Target, the ASCH domain-containing protein from Verrucomicrobia bacterium SCN 57-15: MILSFGLAKAPALAKTKTVTRRDWSDKYASQFRPGTIHSAWTAAPYARGKFIGKIEIISIQREALVNLSKSREYAREELRKEGGLWTLPEFLKLFEELRFGHPFRVEFKWL

Starting nanobody, numbered sequentially along the chain: QVQLVESGGGLVQAGGSLRLSCAASGSARFLDAMGWYRQAPGKERELVAAINLYEGDTYYADSVKGRFTISRDNAKNTVYLQMNSLKPEDTAVYYCAADGDMRGKRYWGQGTQVTVSS

The two are predicted to dock like this:
């Protein structure tokens, strides 16, 4: 299975990103069970994406995006795991239309 | 979710030009690639051109290289297909496609008819 990291390319290439939030259906998310191994790419191969490395899923669950606003310590740690590209206001604005939804929070490790 | 709306199709003489547009709305900033497919009557849908939405890299099918150009306008979440030197064999329904994950969800537009008369 393949995950693309175009939006957060730099921390994915540096392999410092260990959490990603995805607006997936339940059916699509079901292929990313804990312990499964997948390939990380900068974009789709047919769009000239480059292979970054392999990842193992640690956890996957829906999490309300507003949870990041409930604890400064939680937000700081999560933003670091997302790659450290954004402040909390910037991250929330980036995902503005998902603010009241429950995107999948996917935690993974690089192999 | 993402919605794709194509425009710009029509009837054109051989040797002419058309410019197709595909506007993406919804969660479009999670897209990493967009492209154009076409389907002629009695044939399978084929990839014509694609663009990487982050790097800007492009792909073209051999049958359209040098005649078609894919481009993007990130401010409007829109991709374009400039089709020059059109041939009758380019006649097809052209579909915009977008991918938010390379193996997951592909979004499709409704299609726009391009007809090239000889």
């Amino acid at each position: 299975m393949i995950l693309s990291f175009g939006l957060a390319k730099a921390p994915a290439l540096a392999k410092t990103k260990t959490v990603t939030r995805r607006d997936w259906s339940d059916k699509y998310a079901s292929q990313f069970r804990p312990g499964t191994i997948h390939s990380a790419w900068t974009a789709a191969p047919y769009a000239r994406g480059k292979f970054i490395g392999k990842i193992e899923i640690i956890s996957i669950q829906r999490e309300a995006l507003v949870n990041l606003s409930k604890s400064r310590e939680y937000a700081r740690e999560e933003l670091r795991k997302e790659g450290g590209l954004w402040t909390l206001p910037e991250f929330l604005k980036l995902f503005e239309e998902l603010r009241f939804g429950h995107p999948f929070r996917v935690e993974f490790k690089w192999l | 979710q993402v919605q794709l709306v194509e425009s710009g199709g029509g009837l054109v003489q051989a040797g002419g030009s058309l410019r197709l547009s595909c506007a993406a709305s919804g969660s479009a900033r999670f897209l990493d690639a967009m492209g154009w497919y076409r389907q002629a009557p009695g044939k399978e849908r084929e990839l014509v051109a694609a663009i990487n939405l982050y790097e800007g890299d492009t792909y073209y099918a051999d049958s359209v290289k040098g005649r078609f150009t894919i481009s993007r306008d990130n401010a409007k979440n829109t991709v374009y297909l400039q089709m020059n030197s059109l041939k009758p064999e380019d006649t097809a329904v052209y579909y915009c496609a977008a991918d938010g994950d390379m193996r997951g969800k592909r979004y499709w537009g409704q299609g726009t008819q391009v007809t090239v008369s000889s």

All structures and outcomes here are computer predictions, with nothing measured in a lab.

## Design 1: A33Y

A33Y, in CDR1, is predicted to impair binding. The binder's alanine packs against target Y46, whereas the tyrosine variant cannot be placed with confidence. The space beside that ring probably suits only a small side chain. The starting design remains the incumbent.

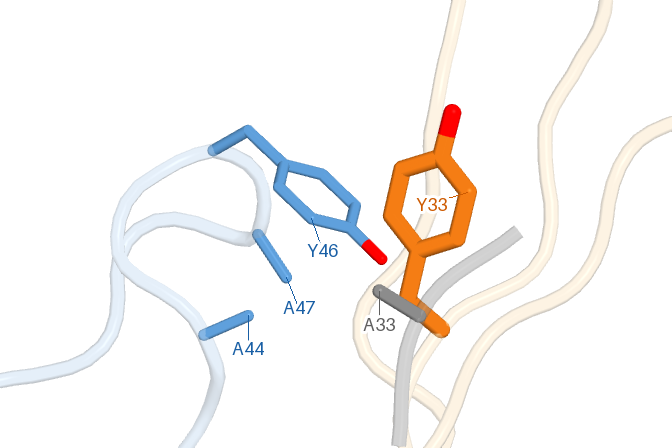
A33Y near target A44, Y46 and A47, with the old side chain gray, the new one orange and target residues blue. Only one of the repeated predictions is pictured each time, with dashes for its possible hydrogen bonds; a bond that most other predictions lack is treated as absent in the text.

## Design 2: F30W

F30W leaves predicted binding essentially unchanged. In CDR1, phenylalanine rests on target F95. Tryptophan instead contacts target L7, L94 and E97 and hydrogen-bonds to the L94 backbone. This largely hydrophobic patch seems to accept either aromatic, and the incumbent keeps F30.

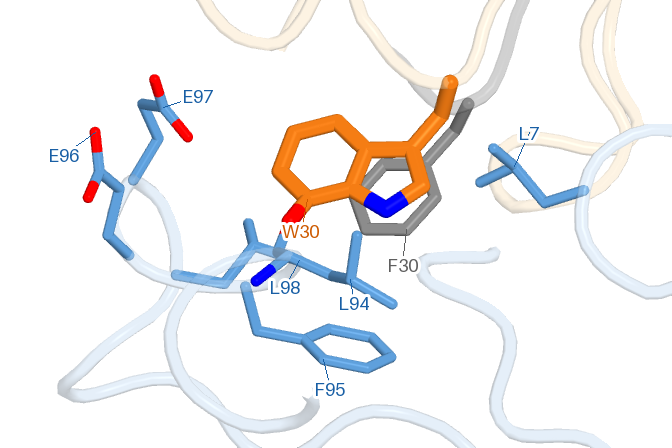
F30W beside target L7, L94, F95 and E97.

## Design 3: D101S+M102Y

With D101S+M102Y in CDR3, the modelled interface improves. Aspartate only grazes target S4, R22 and W24, and methionine has no stable partner. Serine hydrogen-bonds to the S4 backbone, to R22 and, through its own backbone, to W24. Tyrosine packs against target R22 and F95 while its backbone bonds to D23 and W24.

A compact polar residue next to an aromatic plausibly seats the loop more closely, though neither edit can be credited alone. This design becomes the incumbent.

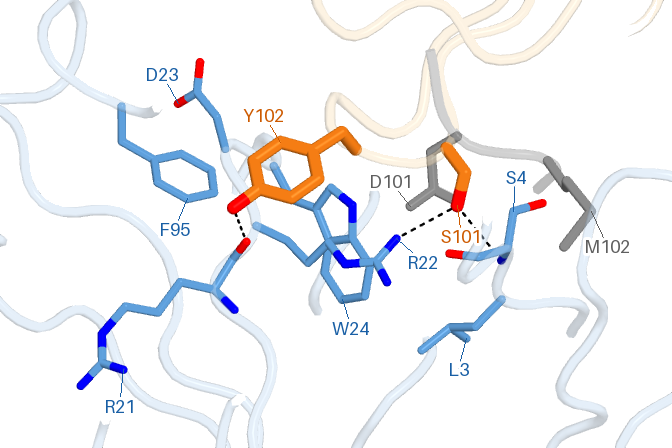
D101S+M102Y near target S4, R22, D23, W24 and F95, with the old binder laid onto the new pose.

## Design 4: A33I+Y102L

A33I+Y102L is computed to be strongly unfavorable. No reliable pose replaces the incumbent's, where A33 meets target Y46 and Y102 meets target R22 and F95. Isoleucine may crowd Y46, as tyrosine seemed to, or leucine may substitute poorly for a flat ring. Both edits are dropped.

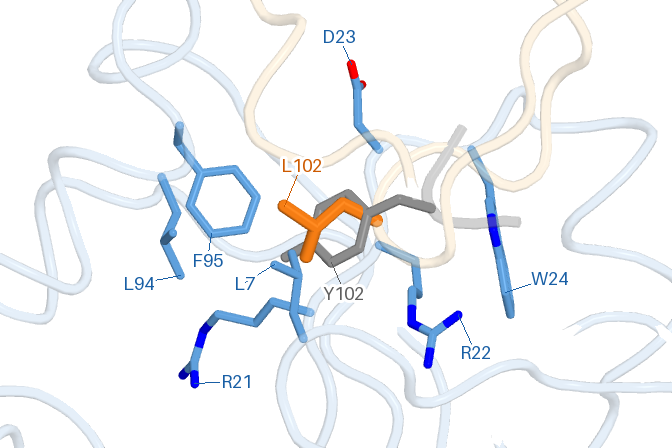
Y102L among target L7, R22, D23, W24 and F95.

## Design 5: Y59R

Y59R is predicted to boost binding. The CDR2 tyrosine lies against target R48, while arginine reaches the backbone of target Y46 with a hydrogen bond. Binder R29 also picks up target L7. The new bond may outweigh the cost of placing a positive charge near R48. R59 joins the incumbent.

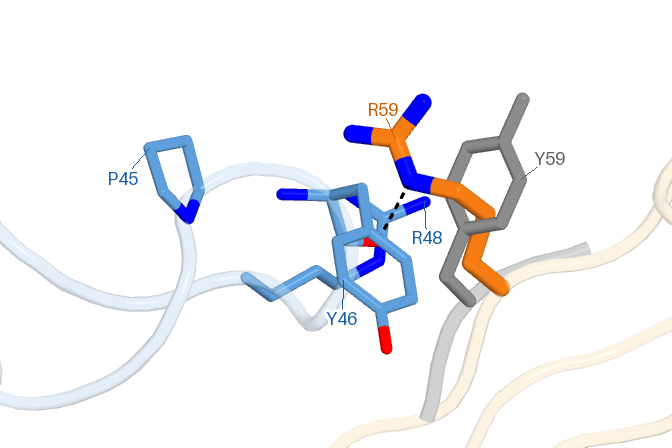
Y59R with target P45, Y46 and R48.

## Design 6: S101Q+G104V

For S101Q+G104V, the predicted effect is strongly negative. In the incumbent, S101 bonds to target S4, R22 and W24, and G104 brushes target W24 and Y28. The variant's placement is uncertain. Both edits add bulk where CDR3 approaches the target, so either could cause crowding. Neither is kept.

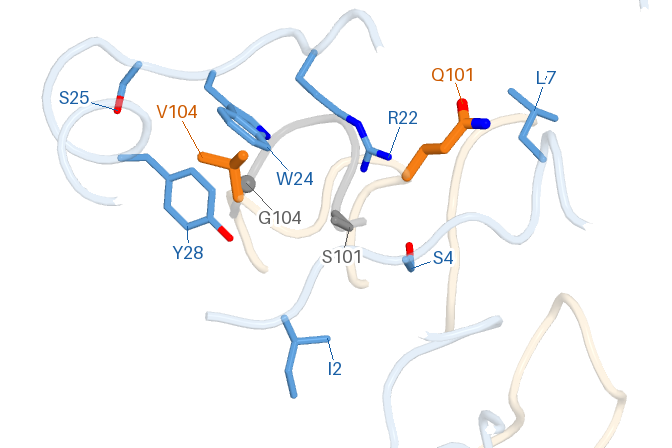
S101Q+G104V near target S4, R22, W24 and Y28, with the variant laid onto the earlier design's pose.

## Design 7: M34V

M34V is predicted to improve binding. Neither side chain at this CDR1 position holds a contact with the target. Elsewhere, binder Y54 gains target A43, while binder R29 and S101 lose their packing against L7 and S4, respectively. These shifts do not clearly explain the gain, which may arise within the nanobody's fold. V34 is carried forward.

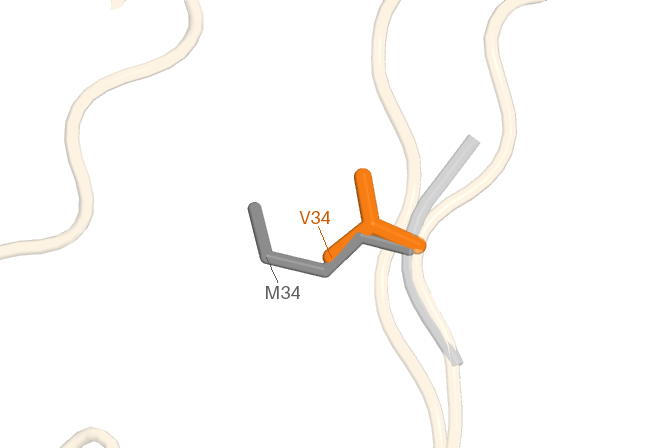
M34V, with no target residue close enough to be drawn.

## Design 8: G104M+R106Y

The modelled interface deteriorates sharply with G104M+R106Y. The original CDR3 residues make only glancing contacts, G104 with target W24 and Y28 and R106 with target Y46, yet the variant has no dependable pose. Replacing glycine is again a suspect, but the tyrosine could also contribute. The incumbent stands.

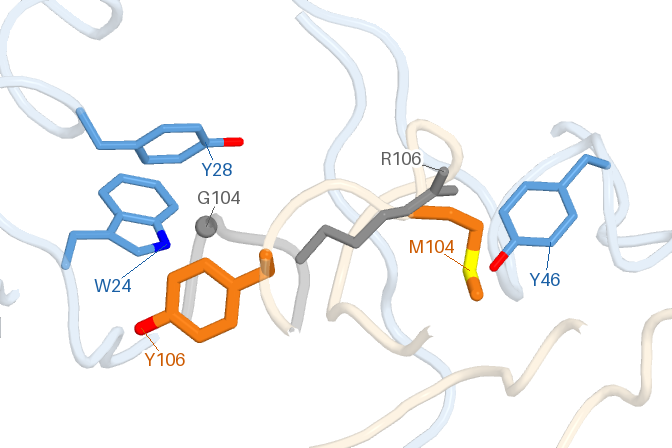
G104M+R106Y near target W24, Y28 and Y46, with the variant laid onto the earlier design's pose.

## Design 9: F30D

F30D is predicted to diminish binding greatly. Phenylalanine by now packs against target L7, L94 and F95, and aspartate holds none of them. Since tryptophan was tolerated, the patch appears to need a large nonpolar surface, which a short, charged side chain cannot supply. F30 stays.

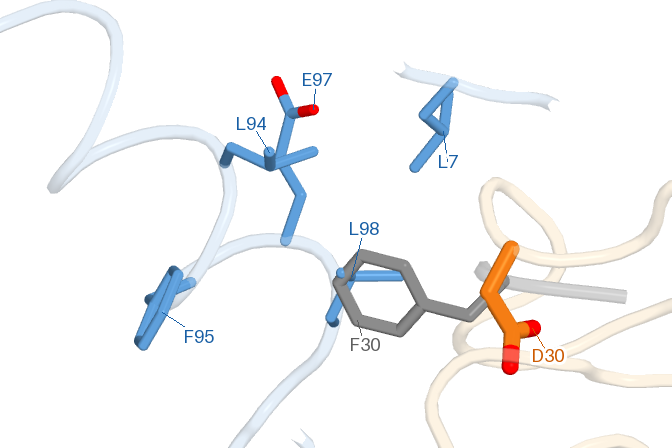
F30D facing target L7, L94 and F95.

## Design 10: I51F+Y102K

I51F+Y102K has a large negative predicted effect. In the incumbent, I51 of CDR2 scarcely reaches target A47, while Y102 packs against target L7, R22 and F95. The variant cannot be positioned reliably. Lysine removes the ring and may repel R22, though the bulkier F51 could also disturb CDR2. Both edits are discarded.

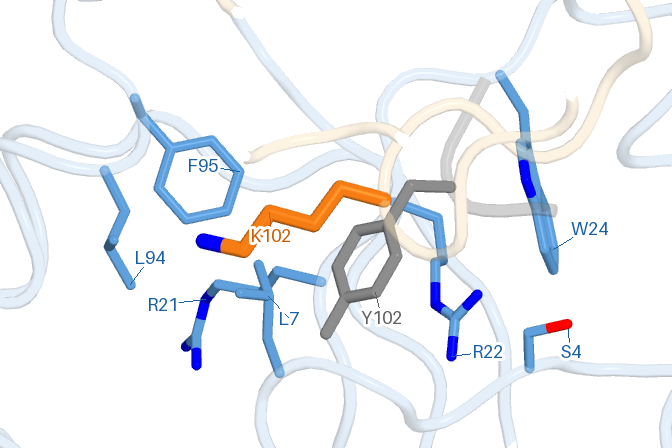
Y102K among target L7, R22, W24 and F95.

## Design 11: I51V

With I51V, the modelled interface is about as good as before. Valine, like isoleucine, only skims target A47, so trimming this side chain seems to cost little. Binder R29 gains a salt bridge to target E97 and binder R59 packs against R48, without net benefit. The incumbent retains I51.

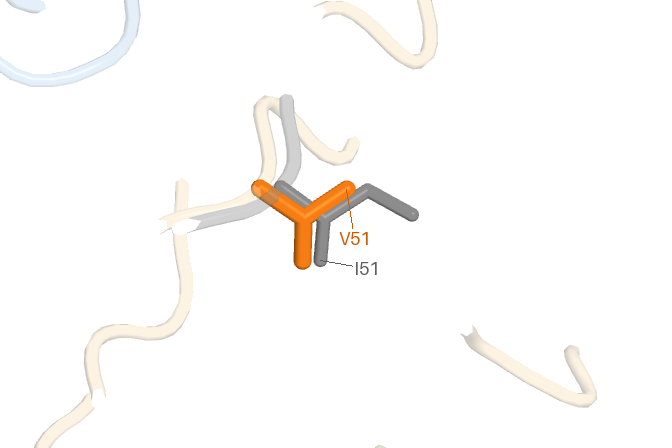
I51V, with no target residue near enough to show.

## Design 12: Y54N

Y54N is computed to be unfavorable. The CDR2 tyrosine spans target G6, L7 and A43, but asparagine reaches only G6. A broad ring probably covers these small or nonpolar residues better than a short amide does. Y54 is retained.

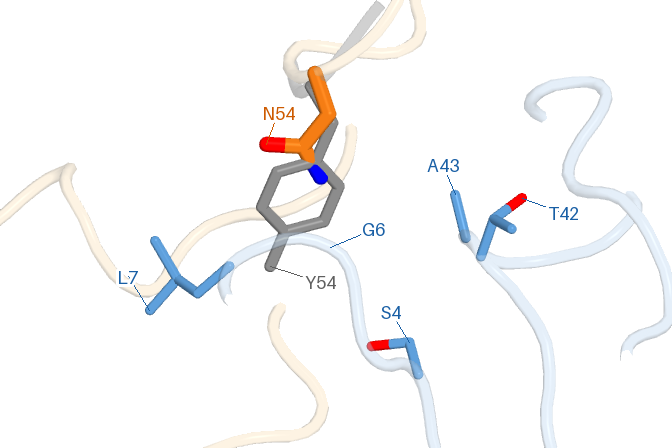
Y54N beside target G6, L7 and A43.

## Design 13: G100D

The predicted effect of G100D is negative. Neither residue contacts the target consistently, but the adjacent binder S101 rearranges and loses target L3. Binder N52 also loses its bond to the target A47 backbone, and binder Y54 leaves A43. Glycine may permit a CDR3 shape that aspartate disfavors, and it stays in the incumbent.

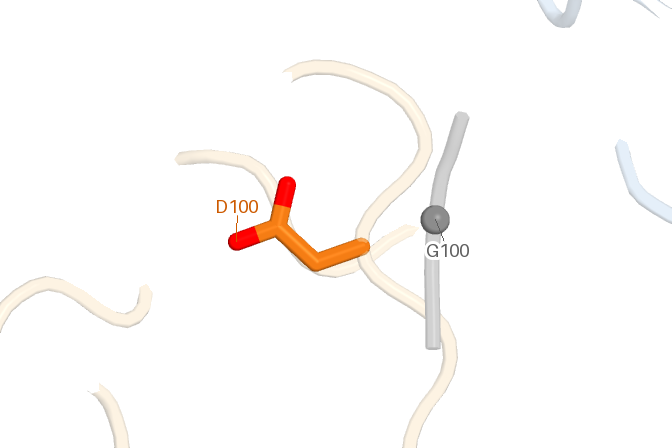
G100D, with no target residue within drawing range.

## Design 14: D57N

D57N is predicted to impair binding severely. The CDR2 aspartate lies against target R48, and with asparagine no trustworthy pose emerges. The two side chains are nearly the same size, which points to the negative charge as the useful feature beside arginine. D57 remains.

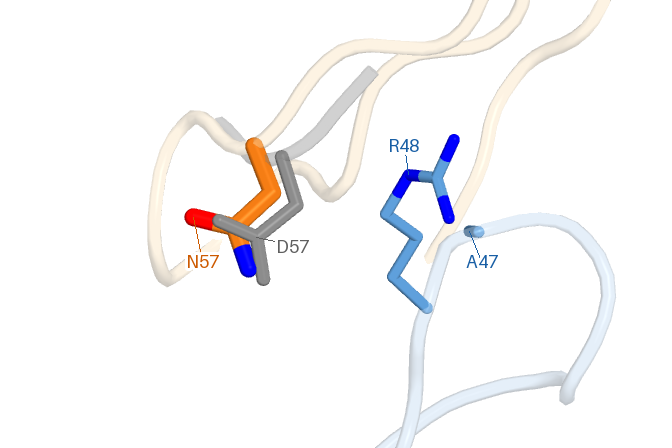
D57N next to target A47 and R48.

## Design 15: G104N

G104N makes the modelled interface deteriorate greatly. Asparagine packs against target W24 and Y28, which glycine only brushes. However, binder A33, N52 and Y54 lose contacts with target Y46, A47 and A43, respectively. This single edit suggests that a side chain at 104 shifts the nanobody away from its other supports. It is not adopted.

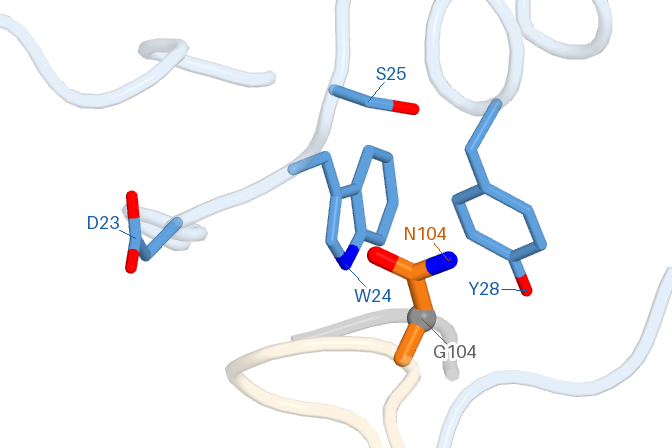
G104N against target W24 and Y28.

## Design 16: D32G

D32G is predicted to diminish binding. The CDR1 aspartate hydrogen-bonds to target S4, and glycine offers no replacement. Binder S101 also loses a bond to S4 and its packing against target L3, suggesting that D32 supports a shared polar network. The incumbent keeps D32.

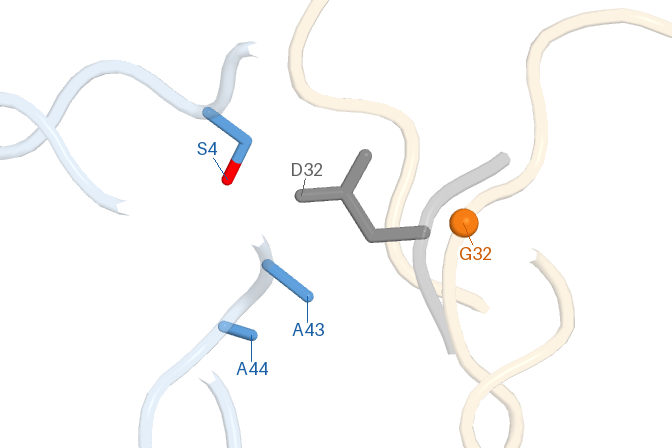
D32G near target S4, A43 and A44.

## Design 17: T58R

T58R is computed to be roughly neutral. Both residues hydrogen-bond to target R48 through the CDR2 backbone, which likely explains why such different side chains fare alike. The incumbent is unchanged.

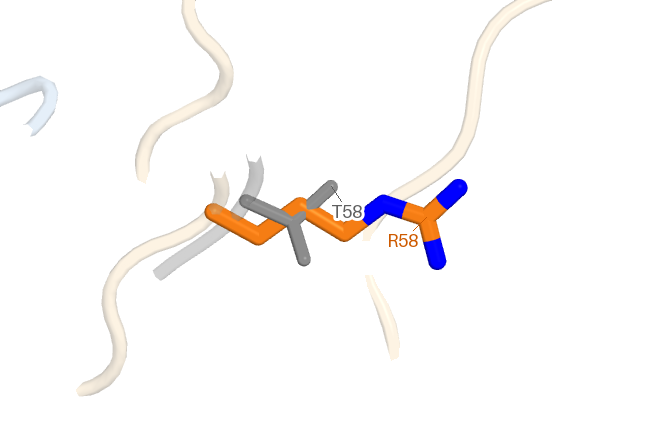
T58R, with no target residue close enough to appear.

## Design 18: D99T

D99T is computed to be highly unfavorable. The CDR3 aspartate both packs against and hydrogen-bonds to target Y46. Threonine keeps the bond but loses the packing, and binder N52 and Y54 lose contacts with target A47 and A43. Aspartate's charge or shape may help position the binder around Y46, so a hydroxyl seems an inadequate substitute. D99 stays.

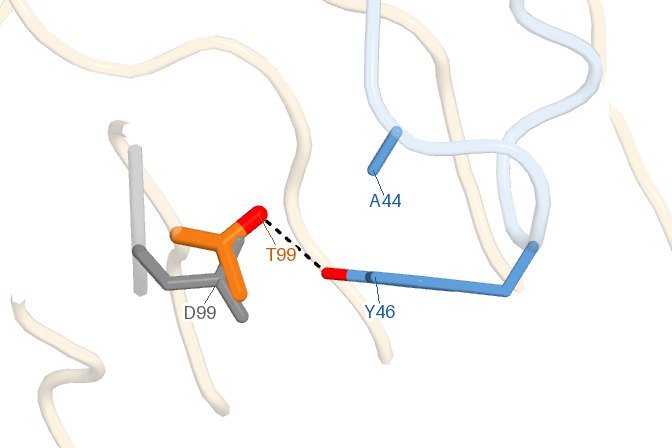
D99T beside target A44 and Y46.

## Design 19: G104D

For G104D, the predicted effect is sharply negative. Unlike glycine, aspartate packs firmly against target W24 and Y28 and hydrogen-bonds to S25. Yet binder F30 trades target F95 for L98, and binder N52 loses A47. As with asparagine, local contacts appear to come at the expense of the overall fit. The edit is dropped.

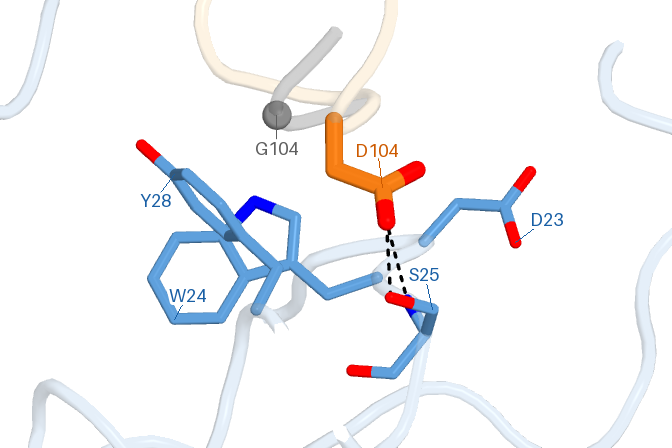
G104D with target W24, S25 and Y28.

## What the predictions favor

The best design overall is design 7, carrying M34V+Y59R+D101S+M102Y: QVQLVESGGGLVQAGGSLRLSCAASGSARFLDAVGWYRQAPGKERELVAAINLYEGDTRYADSVKGRFTISRDNAKNTVYLQMNSLKPEDTAVYYCAADGSYRGKRYWGQGTQVTVSS

Its predicted binding is far better than that of the starting nanobody, although the modelled interface is only moderately confident.

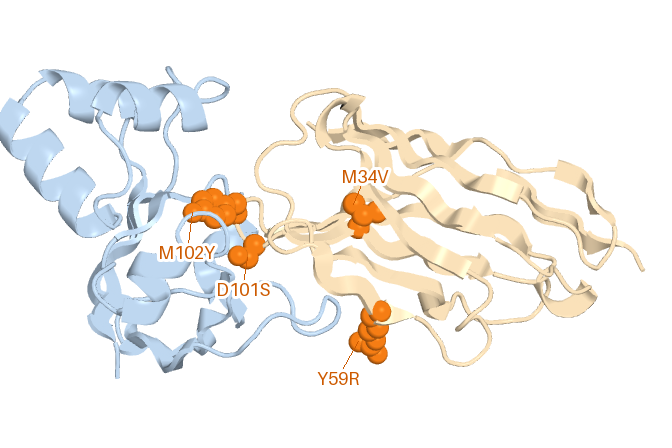
The final complex, with the target pale blue, the binder pale orange and side chains that differ from the start as orange spheres.

The predictions favor aromatic side chains on the target's nonpolar surfaces: phenylalanine or tryptophan at binder position 30 against L7 and the L94 region, and tyrosine at 54 across G6, L7 and A43. In CDR3 they favor S101 and Y102 as a pair, bonding to target S4 and the R22 to W24 stretch while the ring covers L7 and F95.

The preferred polar anchors on the binder are D32 at target S4, D57 beside R48, D99 at Y46, and R59 reaching the Y46 backbone. Valine is favored at binder position 34, apparently indirectly, while 51 tolerates valine and 58 tolerates arginine.

The changes to avoid in the binder are enlarging A33, stripping the rings from 30 or 54, neutralizing the three anchoring aspartates, and giving G100 or especially G104 a side chain. Against this target, added local contacts can accompany weaker predicted binding when the rest of the interface slips.